User: The target is a response regulatory domain-containing protein from Sphingobacterium.

Target sequence: MKKTIVVCDDDKEILNAFSLVLENHYTIVISVANSLVLTEVLDTMNADILFLDIHMHARNGDMILRDLKSSAKYDKLPVIMMSGHIDGRRISLECGAEGFLAKPFELTDLENYIRRFVYESES

Starting minibinder: STPVLELQGLAEEIGKYDPEAKRYHSKKVSRYKGMVEQGPDLWLLRMVNRHLYRDLEAELAAVRAAA

This is the structural model for those sequences.
Amino acid sequence: MKKTIVVCDDDKEILNAFSLVLENHYTIVISVANSLVLTEVLDTMNADILFLDIHMHARNGDMILRDLKSSAKYDKLPVIMMSGHIDGRRISLECGAEGFLAKPFELTDLENYIRRFVYESES
Amino acid sequence: STPVLELQGLAEEIGKYDPEAKRYHSKKVSRYKGMVEQGPDLWLLRMVNRHLYRDLEAELAAVRAAA
């Protein structure tokens, strides 16, 4: 019954903020600081949505998203990309992301993506 | 007062009606205090603070209405 949100960003402050903002009685937040293990985490979790940073030290999010969208298992998983770079929105569109959050972003924008892709799509 | 103290006060007020809700919110406020002490980006602190106030204020209103 709980919805599972996965956030992958090598900035631990972003991960902590997502956890504090999104965890509640109906929502579990899984934080992934190391993008190299993201697929393993997704394999063990039933994720309802993924928030994915583009520019990470280990493996960049645009490459990860291209791999996810080519996989029959994950091509339907909603992915919202995050970036503070000017090219982030363009890269997100090119990779087939369902949405984009420009850092710094507002809580309302984050909540709108979750409502749209996790709650409205299920009801 | 500081944002942490204000959030702690809201959790205490909720606890007058529902001690279990107080415990839940006190854990979140404690995690926010840790975030403040670590010195994260100001926009992150503002986002989380607005969320916690809104959540605690809504919970307080709900428990008062049920009493």
């Amino acid at each position: 019954m709980k919805k599972t949100i996965v956030v992958c960003d090598d900035d631990k402050e972003i991960l902590n903020a997502f956890s504090l903002v999104l965890e509640n009685h109906y929502t579990i937040v899984i934080s992934v600081a190391n993008s190299l293990v993201l697929t393993e985490v997704l394999d063990t979790m039933n994720a309802d949505i993924l928030f994915l940073d583009i520019h990470m030290h280990a493996r960049n999010g645009d490459m990860i998203l291209r791999d996810l969208k080519s996989s029959a298992k994950y091509d339907k998983l909603p992915v919202i990309m995050m970036s503070g770079h000017i090219d982030g929105r363009r890269i997100s569109l090119e990779c087939g992301a369902e949405g984009f959050l420009a850092k710094p972003f507002e809580l309302t924008d984050l909540e709108n993506y979750i409502r749209r892709f996790v709650y409205e799509s299920e009801s | 007062s500081t944002p942490v103290l204000e959030l702690q006060g809201l959790a205490e007020e909720i606890g007058k009606y529902d001690p279990e809700a107080k415990r839940y919110h006190s854990k979140k406020v404690s995690r926010y205090k840790g975030m403040v002490e670590q010195g994260p980006d100001l926009w992150l602190l503002r986002m989380v603070n607005r969320h916690l106030y809104r959540d605690l204020e809504a919970e307080l209103a709900a428990v008062r209405a049920a009493a």

Model: All structures and outcomes here are computed predictions, not laboratory measurements.

User: What does R31K+M47R do to the binder?

Model: Arg31, on helix 2, hydrogen-bonds to the target's Ser19, lies against Leu20 and forms a salt bridge with Glu23. Met47, on helix 3, rests on target Phe105 and Leu107. The pair is predicted to be very harmful, so the starting design remains the incumbent. No reliable binding pose emerges. A charge in Met47's hydrophobic surroundings is a plausible cause, though the trial doesn't separate the mutations.

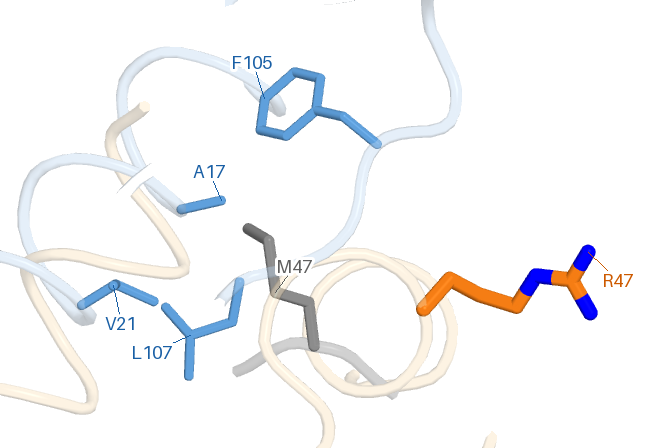
M47R is overlaid on the incumbent's pose, with the old side chain gray, the new one orange, and target Ala17, Val21, Phe105 and Leu107 blue. Each close-up shows one of several predicted models, with close polar atoms joined by dashes; the description keeps to bonds found in a majority of the models.

User: What about Y32Q+M35F?

Model: Both sit on helix 2, where Tyr32 grazes target Leu20 and Met35 covers Ala17 and Leu20. The result is a large predicted loss, and the binder cannot be placed with confidence. A rigid ring may fit poorly where methionine can bend, or losing tyrosine may unsettle the binder's own packing.

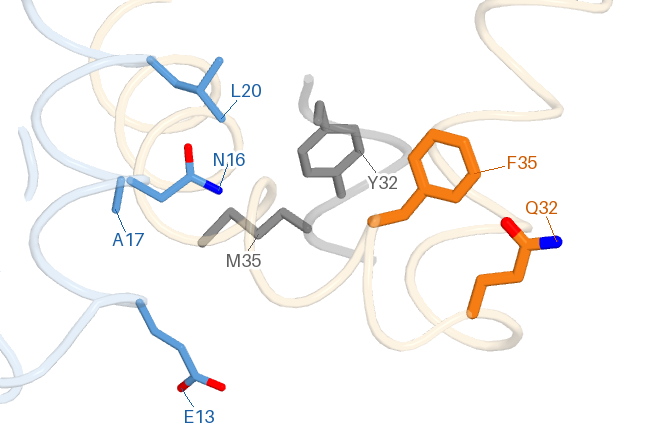
Y32Q+M35F is superimposed on the incumbent's pose beside target Glu13, Asn16, Ala17 and Leu20.

User: And W43S?

Model: Trp43, on helix 3, lies against target Ile14, Pro104 and Phe105. Replacing it is expected to reduce affinity. Serine only brushes Pro104, probably leaving that hydrophobic patch uncovered.

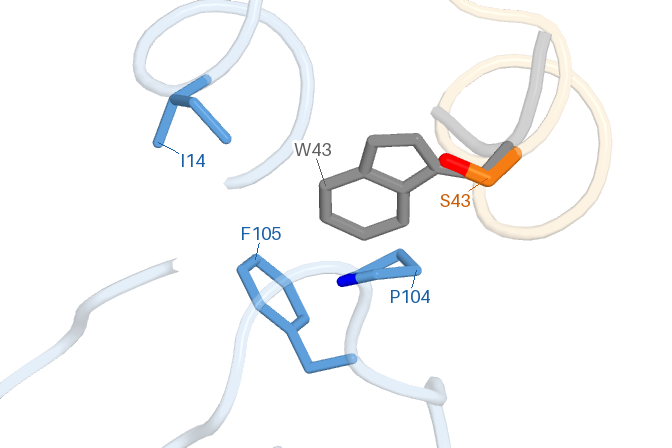
W43S is shown with target Ile14, Pro104 and Phe105.

User: How does E57K fare?

Model: Glu57, on helix 3, has no consistent contact with the target. The mutation is predicted to be helpful and joins the incumbent. Lys57 makes no steady contact either, but binder Val48 gains target Val21, and binder Tyr24 trades its hydrogen bond to the Glu23 backbone for packing against His25. Positive charge may suit this acidic target at a distance, although no direct contact explains the gain.

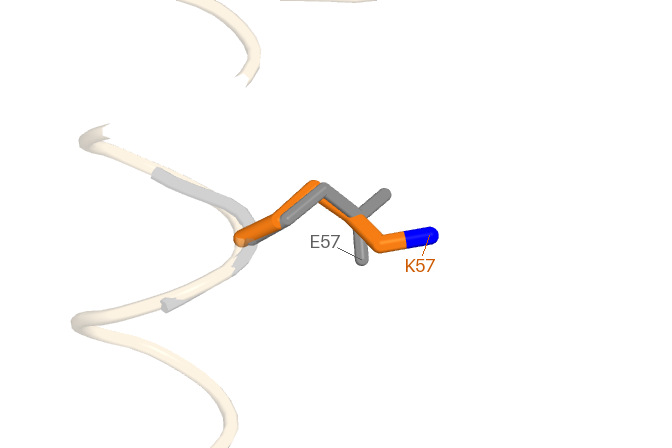
E57K appears with no target residue near enough to draw.

User: What happens with L5S+H51K?

Model: Leu5, on helix 1, makes no stable target contact. His51, on helix 3, hydrogen-bonds to the backbone of target Val21 and leans on Val21 and Leu107. This pair is expected to enhance affinity, and both mutations carry forward. Lys51 keeps those contacts, while binder Leu44 gains target Ala17. Added positive charge may help again, but neither mutation can be credited alone.

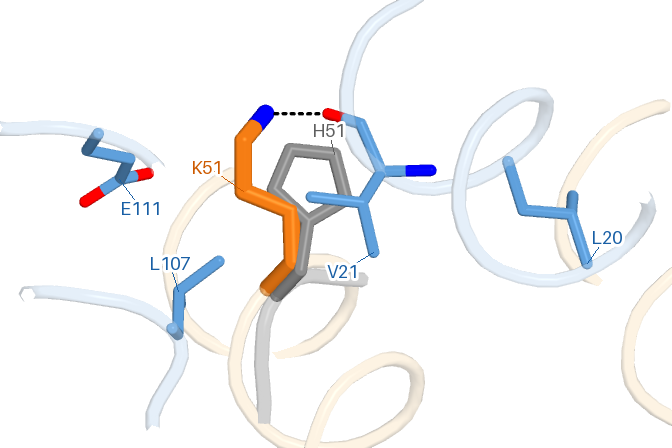
H51K is drawn among target Leu20, Val21, Leu107 and Glu111.

User: What does R31W do?

Model: Binder Arg31 still engages target Ser19, Leu20 and Glu23. Tryptophan is predicted to be harmless but no better, so the incumbent stays. The ring lies across target Asn16, Ser19 and Leu20, while binder Tyr24 and Lys28 form a hydrogen bond and a salt bridge, respectively, with Glu23. Arginine's polar contacts appear replaceable.

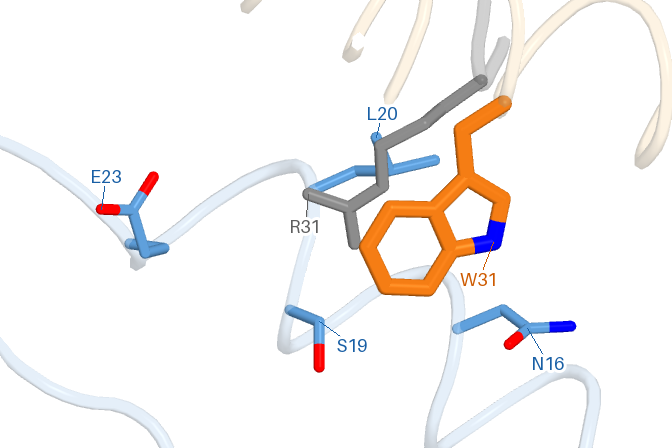
R31W is shown beside target Asn16, Ser19, Leu20 and Glu23.

User: And M35F+M47G?

Model: In the incumbent, Met35 touches target Ala17, and Met47 spans target Val21, Phe105 and Leu107. Affinity is expected to fall sharply, and there is no dependable pose. Glycine removes a hydrophobic side chain and may loosen helix 3. Phe35 also features in an earlier large loss, so either mutation could be responsible.

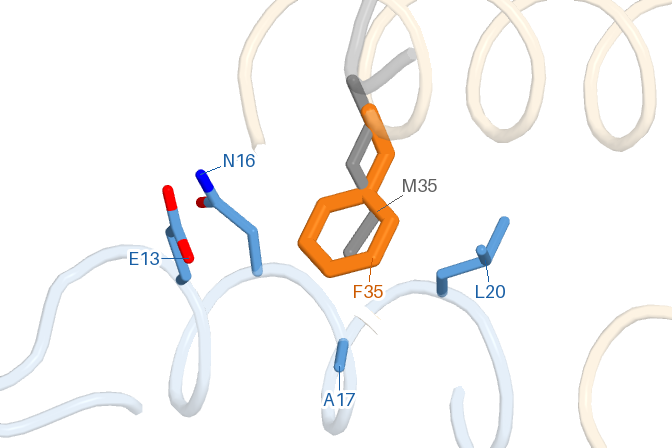
M35F appears with target Glu13, Asn16, Ala17 and Leu20.

User: How about Y24R+W43S?

Model: Tyr24, on helix 2, rests against target His25, while binder Trp43 covers Ile14, Lys103, Pro104 and Phe105. Together the mutations bring a large predicted loss. Arg24 still meets His25, but Ser43 retains only Pro104, and binder Met35 and Leu44 lose target Ala17. The missing indole ring probably matters, and Y24R may add to the cost.

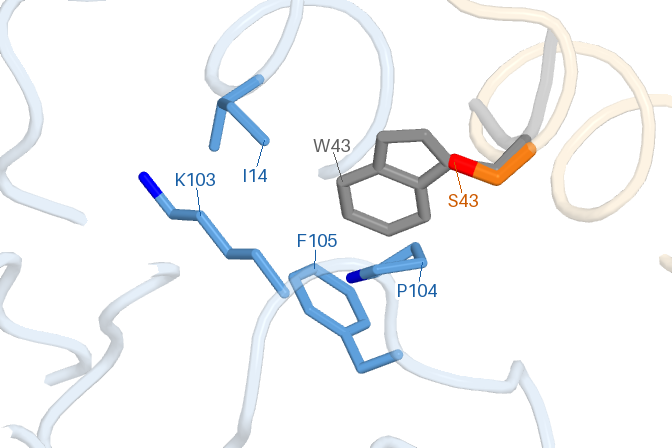
W43S is drawn against target Ile14, Lys103, Pro104 and Phe105.

User: What comes of Q38S?

Model: Gln38, on helix 2, only skims target Glu13 and Asn16. Predicted affinity is essentially unchanged, and the mutation is not kept. Serine still grazes Glu13, suggesting that glutamine has little to lose here.

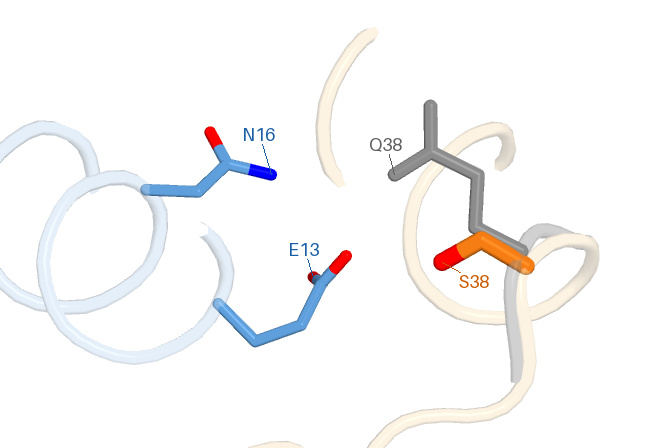
Q38S is shown near target Glu13 and Asn16.

User: And Y24L+P40R?

Model: Binder Tyr24 touches target His25, and Pro40, in the loop between helices 2 and 3, touches target Glu13. The pair is predicted to be harmless, without displacing the incumbent. Leu24 hardly reaches His25, and Arg40 makes a backbone hydrogen bond with Glu13. Binder Asp41 comes near the similarly charged target Asp11. Neither original side chain seems essential, though opposing effects could cancel.

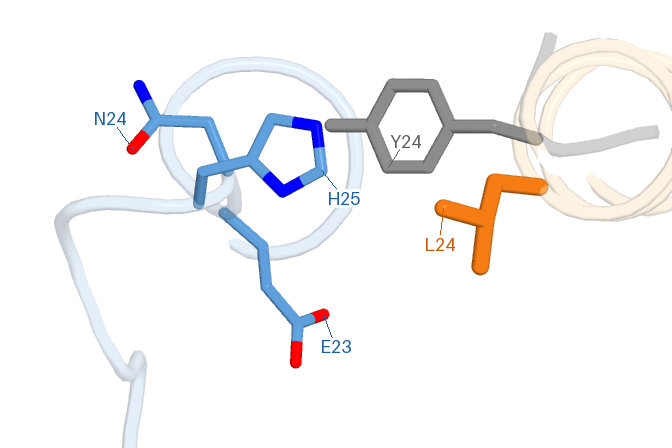
Y24L appears beside target Glu23, Asn24 and His25.

User: What does W43S do alone on this incumbent?

Model: Binder Trp43 contacts target Ile14, Lys103, Pro104 and Phe105. The mutation is again predicted to be harmful. Only a faint contact with Pro104 survives, and binder Met35 shifts from target Ala17 to Asn16 and Leu20. Serine is apparently too small for this patch. The loss is milder than with Y24R+W43S, implying that Arg24 carries its own cost in that pairing.

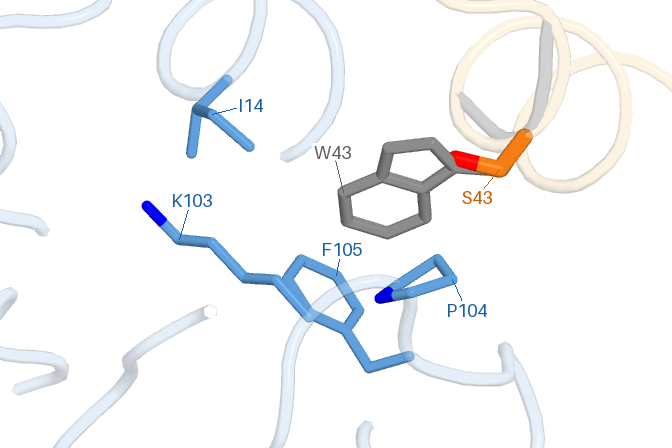
W43S is pictured with target Ile14, Lys103, Pro104 and Phe105.

User: How does R31L compare?

Model: Binder Arg31 has its hydrogen bond to target Ser19, salt bridge to Glu23 and contact with Leu20. Neither gain nor loss is predicted, so arginine stays. Leucine keeps only Leu20. Since tryptophan covers that residue too, nonpolar contact may be all this position needs.

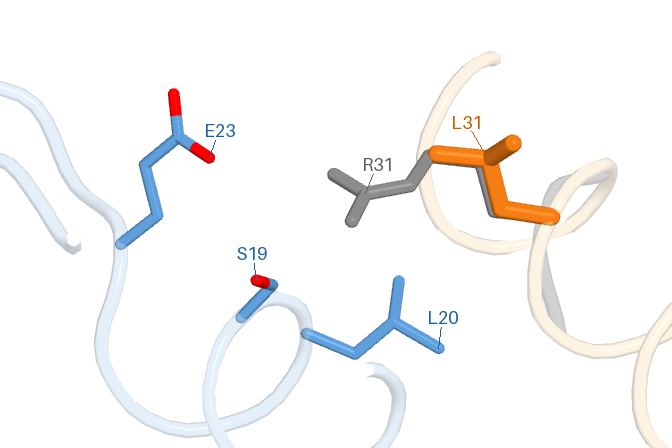
R31L is shown with target Ser19, Leu20 and Glu23.

User: What about L44I+V48R?

Model: Both lie on helix 3, Leu44 against target Glu13, Ile14 and Ala17, and Val48 against Ala17, Leu20 and Val21. The pair is expected to reduce affinity greatly. With no trustworthy pose, new contacts cannot be assigned. A long, charged arginine probably fits badly in valine's hydrophobic space, though isoleucine's branching near the backbone could contribute.

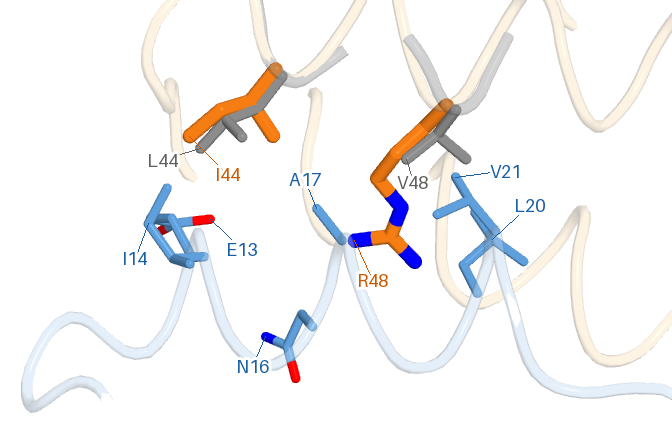
L44I+V48R is drawn with target Glu13, Ile14, Ala17, Leu20 and Val21.

User: And G34K+R54L?

Model: Gly34, on helix 2, has no regular target partner, while Arg54, on helix 3, forms a salt bridge with target Glu111. The predicted effect is neutral, leaving the incumbent in place. Lys34 finds no steady partner, and Leu54 just brushes target Leu107. Binder Lys51 gives up its hydrogen bond to Val21 and pairs with Glu111, which may compensate for the lost bridge.

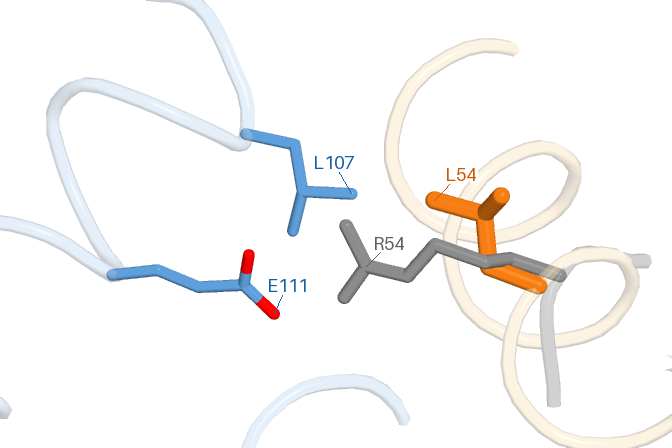
R54L appears near target Leu107 and Glu111.

User: What happens with Q38R+P40A?

Model: Binder Gln38 lightly touches target Glu13 and Asn16, and binder Pro40 rests on Glu13. This is a predicted gain, and the variant becomes the incumbent. Arg38 forms a salt bridge with Glu13, while Ala40 preserves the packing there, although some contact with target Ala17 and Val21 is lost elsewhere. The new charge pair is a likely reason, but alanine's contribution is not isolated.

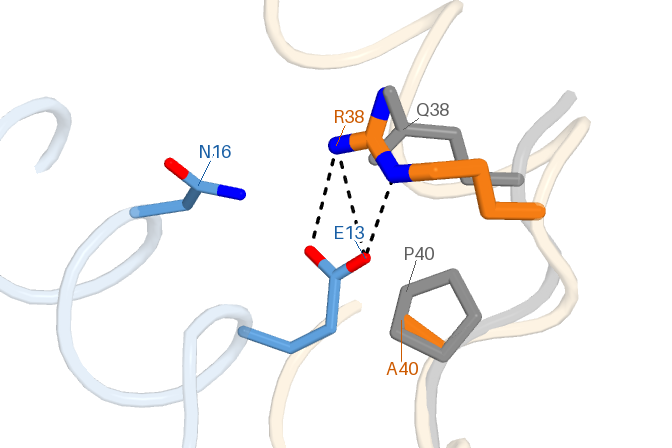
Q38R+P40A is shown beside target Glu13 and Asn16.

User: How does R31K+L52R fare?

Model: Binder Arg31 now hydrogen-bonds to target Ser19 and lies on Leu20, which Leu52 on binder helix 3 scarcely reaches. The pair is predicted to be severely harmful, with no convincing pose. Position 31 tolerates leucine and tryptophan, so suspicion falls on Arg52, which might disrupt the binder's core. Still, Lys31 appears only in large losses and cannot be cleared.

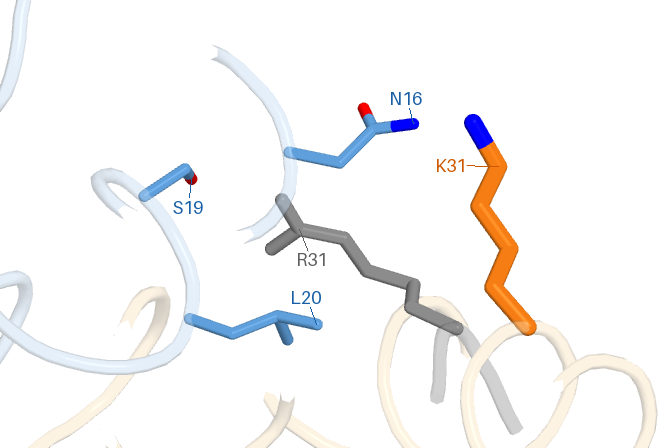
R31K is overlaid on the incumbent's pose near target Asn16, Ser19 and Leu20.

User: Which design is best overall, and what does this target want?

Model: The best carries L5S+Q38R+P40A+H51K+E57K, a large predicted gain over the start, with a confidently modelled interface.

Final sequence: STPVSELQGLAEEIGKYDPEAKRYHSKKVSRYKGMVERGADLWLLRMVNRKLYRDLKAELAAVRAAA

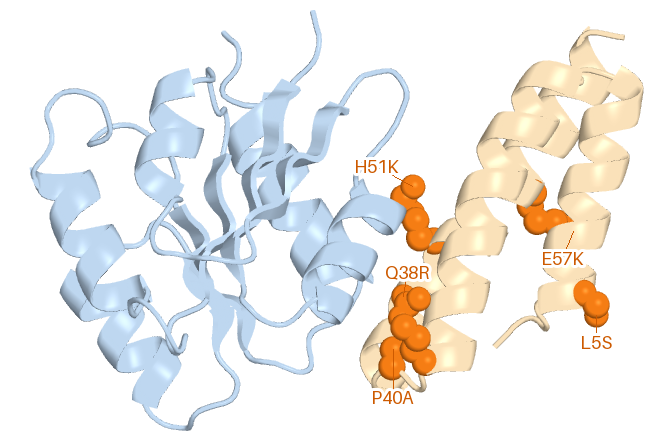
The whole complex shows the target in pale blue and the binder in pale orange, with side chains that differ from the start as orange spheres.

The predictions favor a hydrophobic center on binder helix 3. Bulky Trp43 covers the target loop from Lys103 to Phe105, Leu44 meets Glu13 and Ile14, Met47 meets Phe105 and Leu107, and compact Val48 sits on Ala17 and Leu20. From helix 2, flexible Met35 adds contact with target Asn16 and Ala17. Of these binder positions, only 43 is tested alone.

Around that center, they favor positive side chains: binder Arg38 pairs with target Glu13 and binder Arg54 with Glu111, while binder Lys28 and Lys51 hydrogen-bond to the target backbone. Lysine is also preferred to glutamate at binder position 57, despite lacking steady contact. Position 31 accepts arginine, leucine or tryptophan, each touching target Leu20.

The predictions argue most directly against shrinking binder Trp43 to serine. On the less certain evidence of paired mutations, they also disfavor arginine at 47, 48 or 52, glycine at 47, phenylalanine at 35, and arginine at 24 alongside Ser43.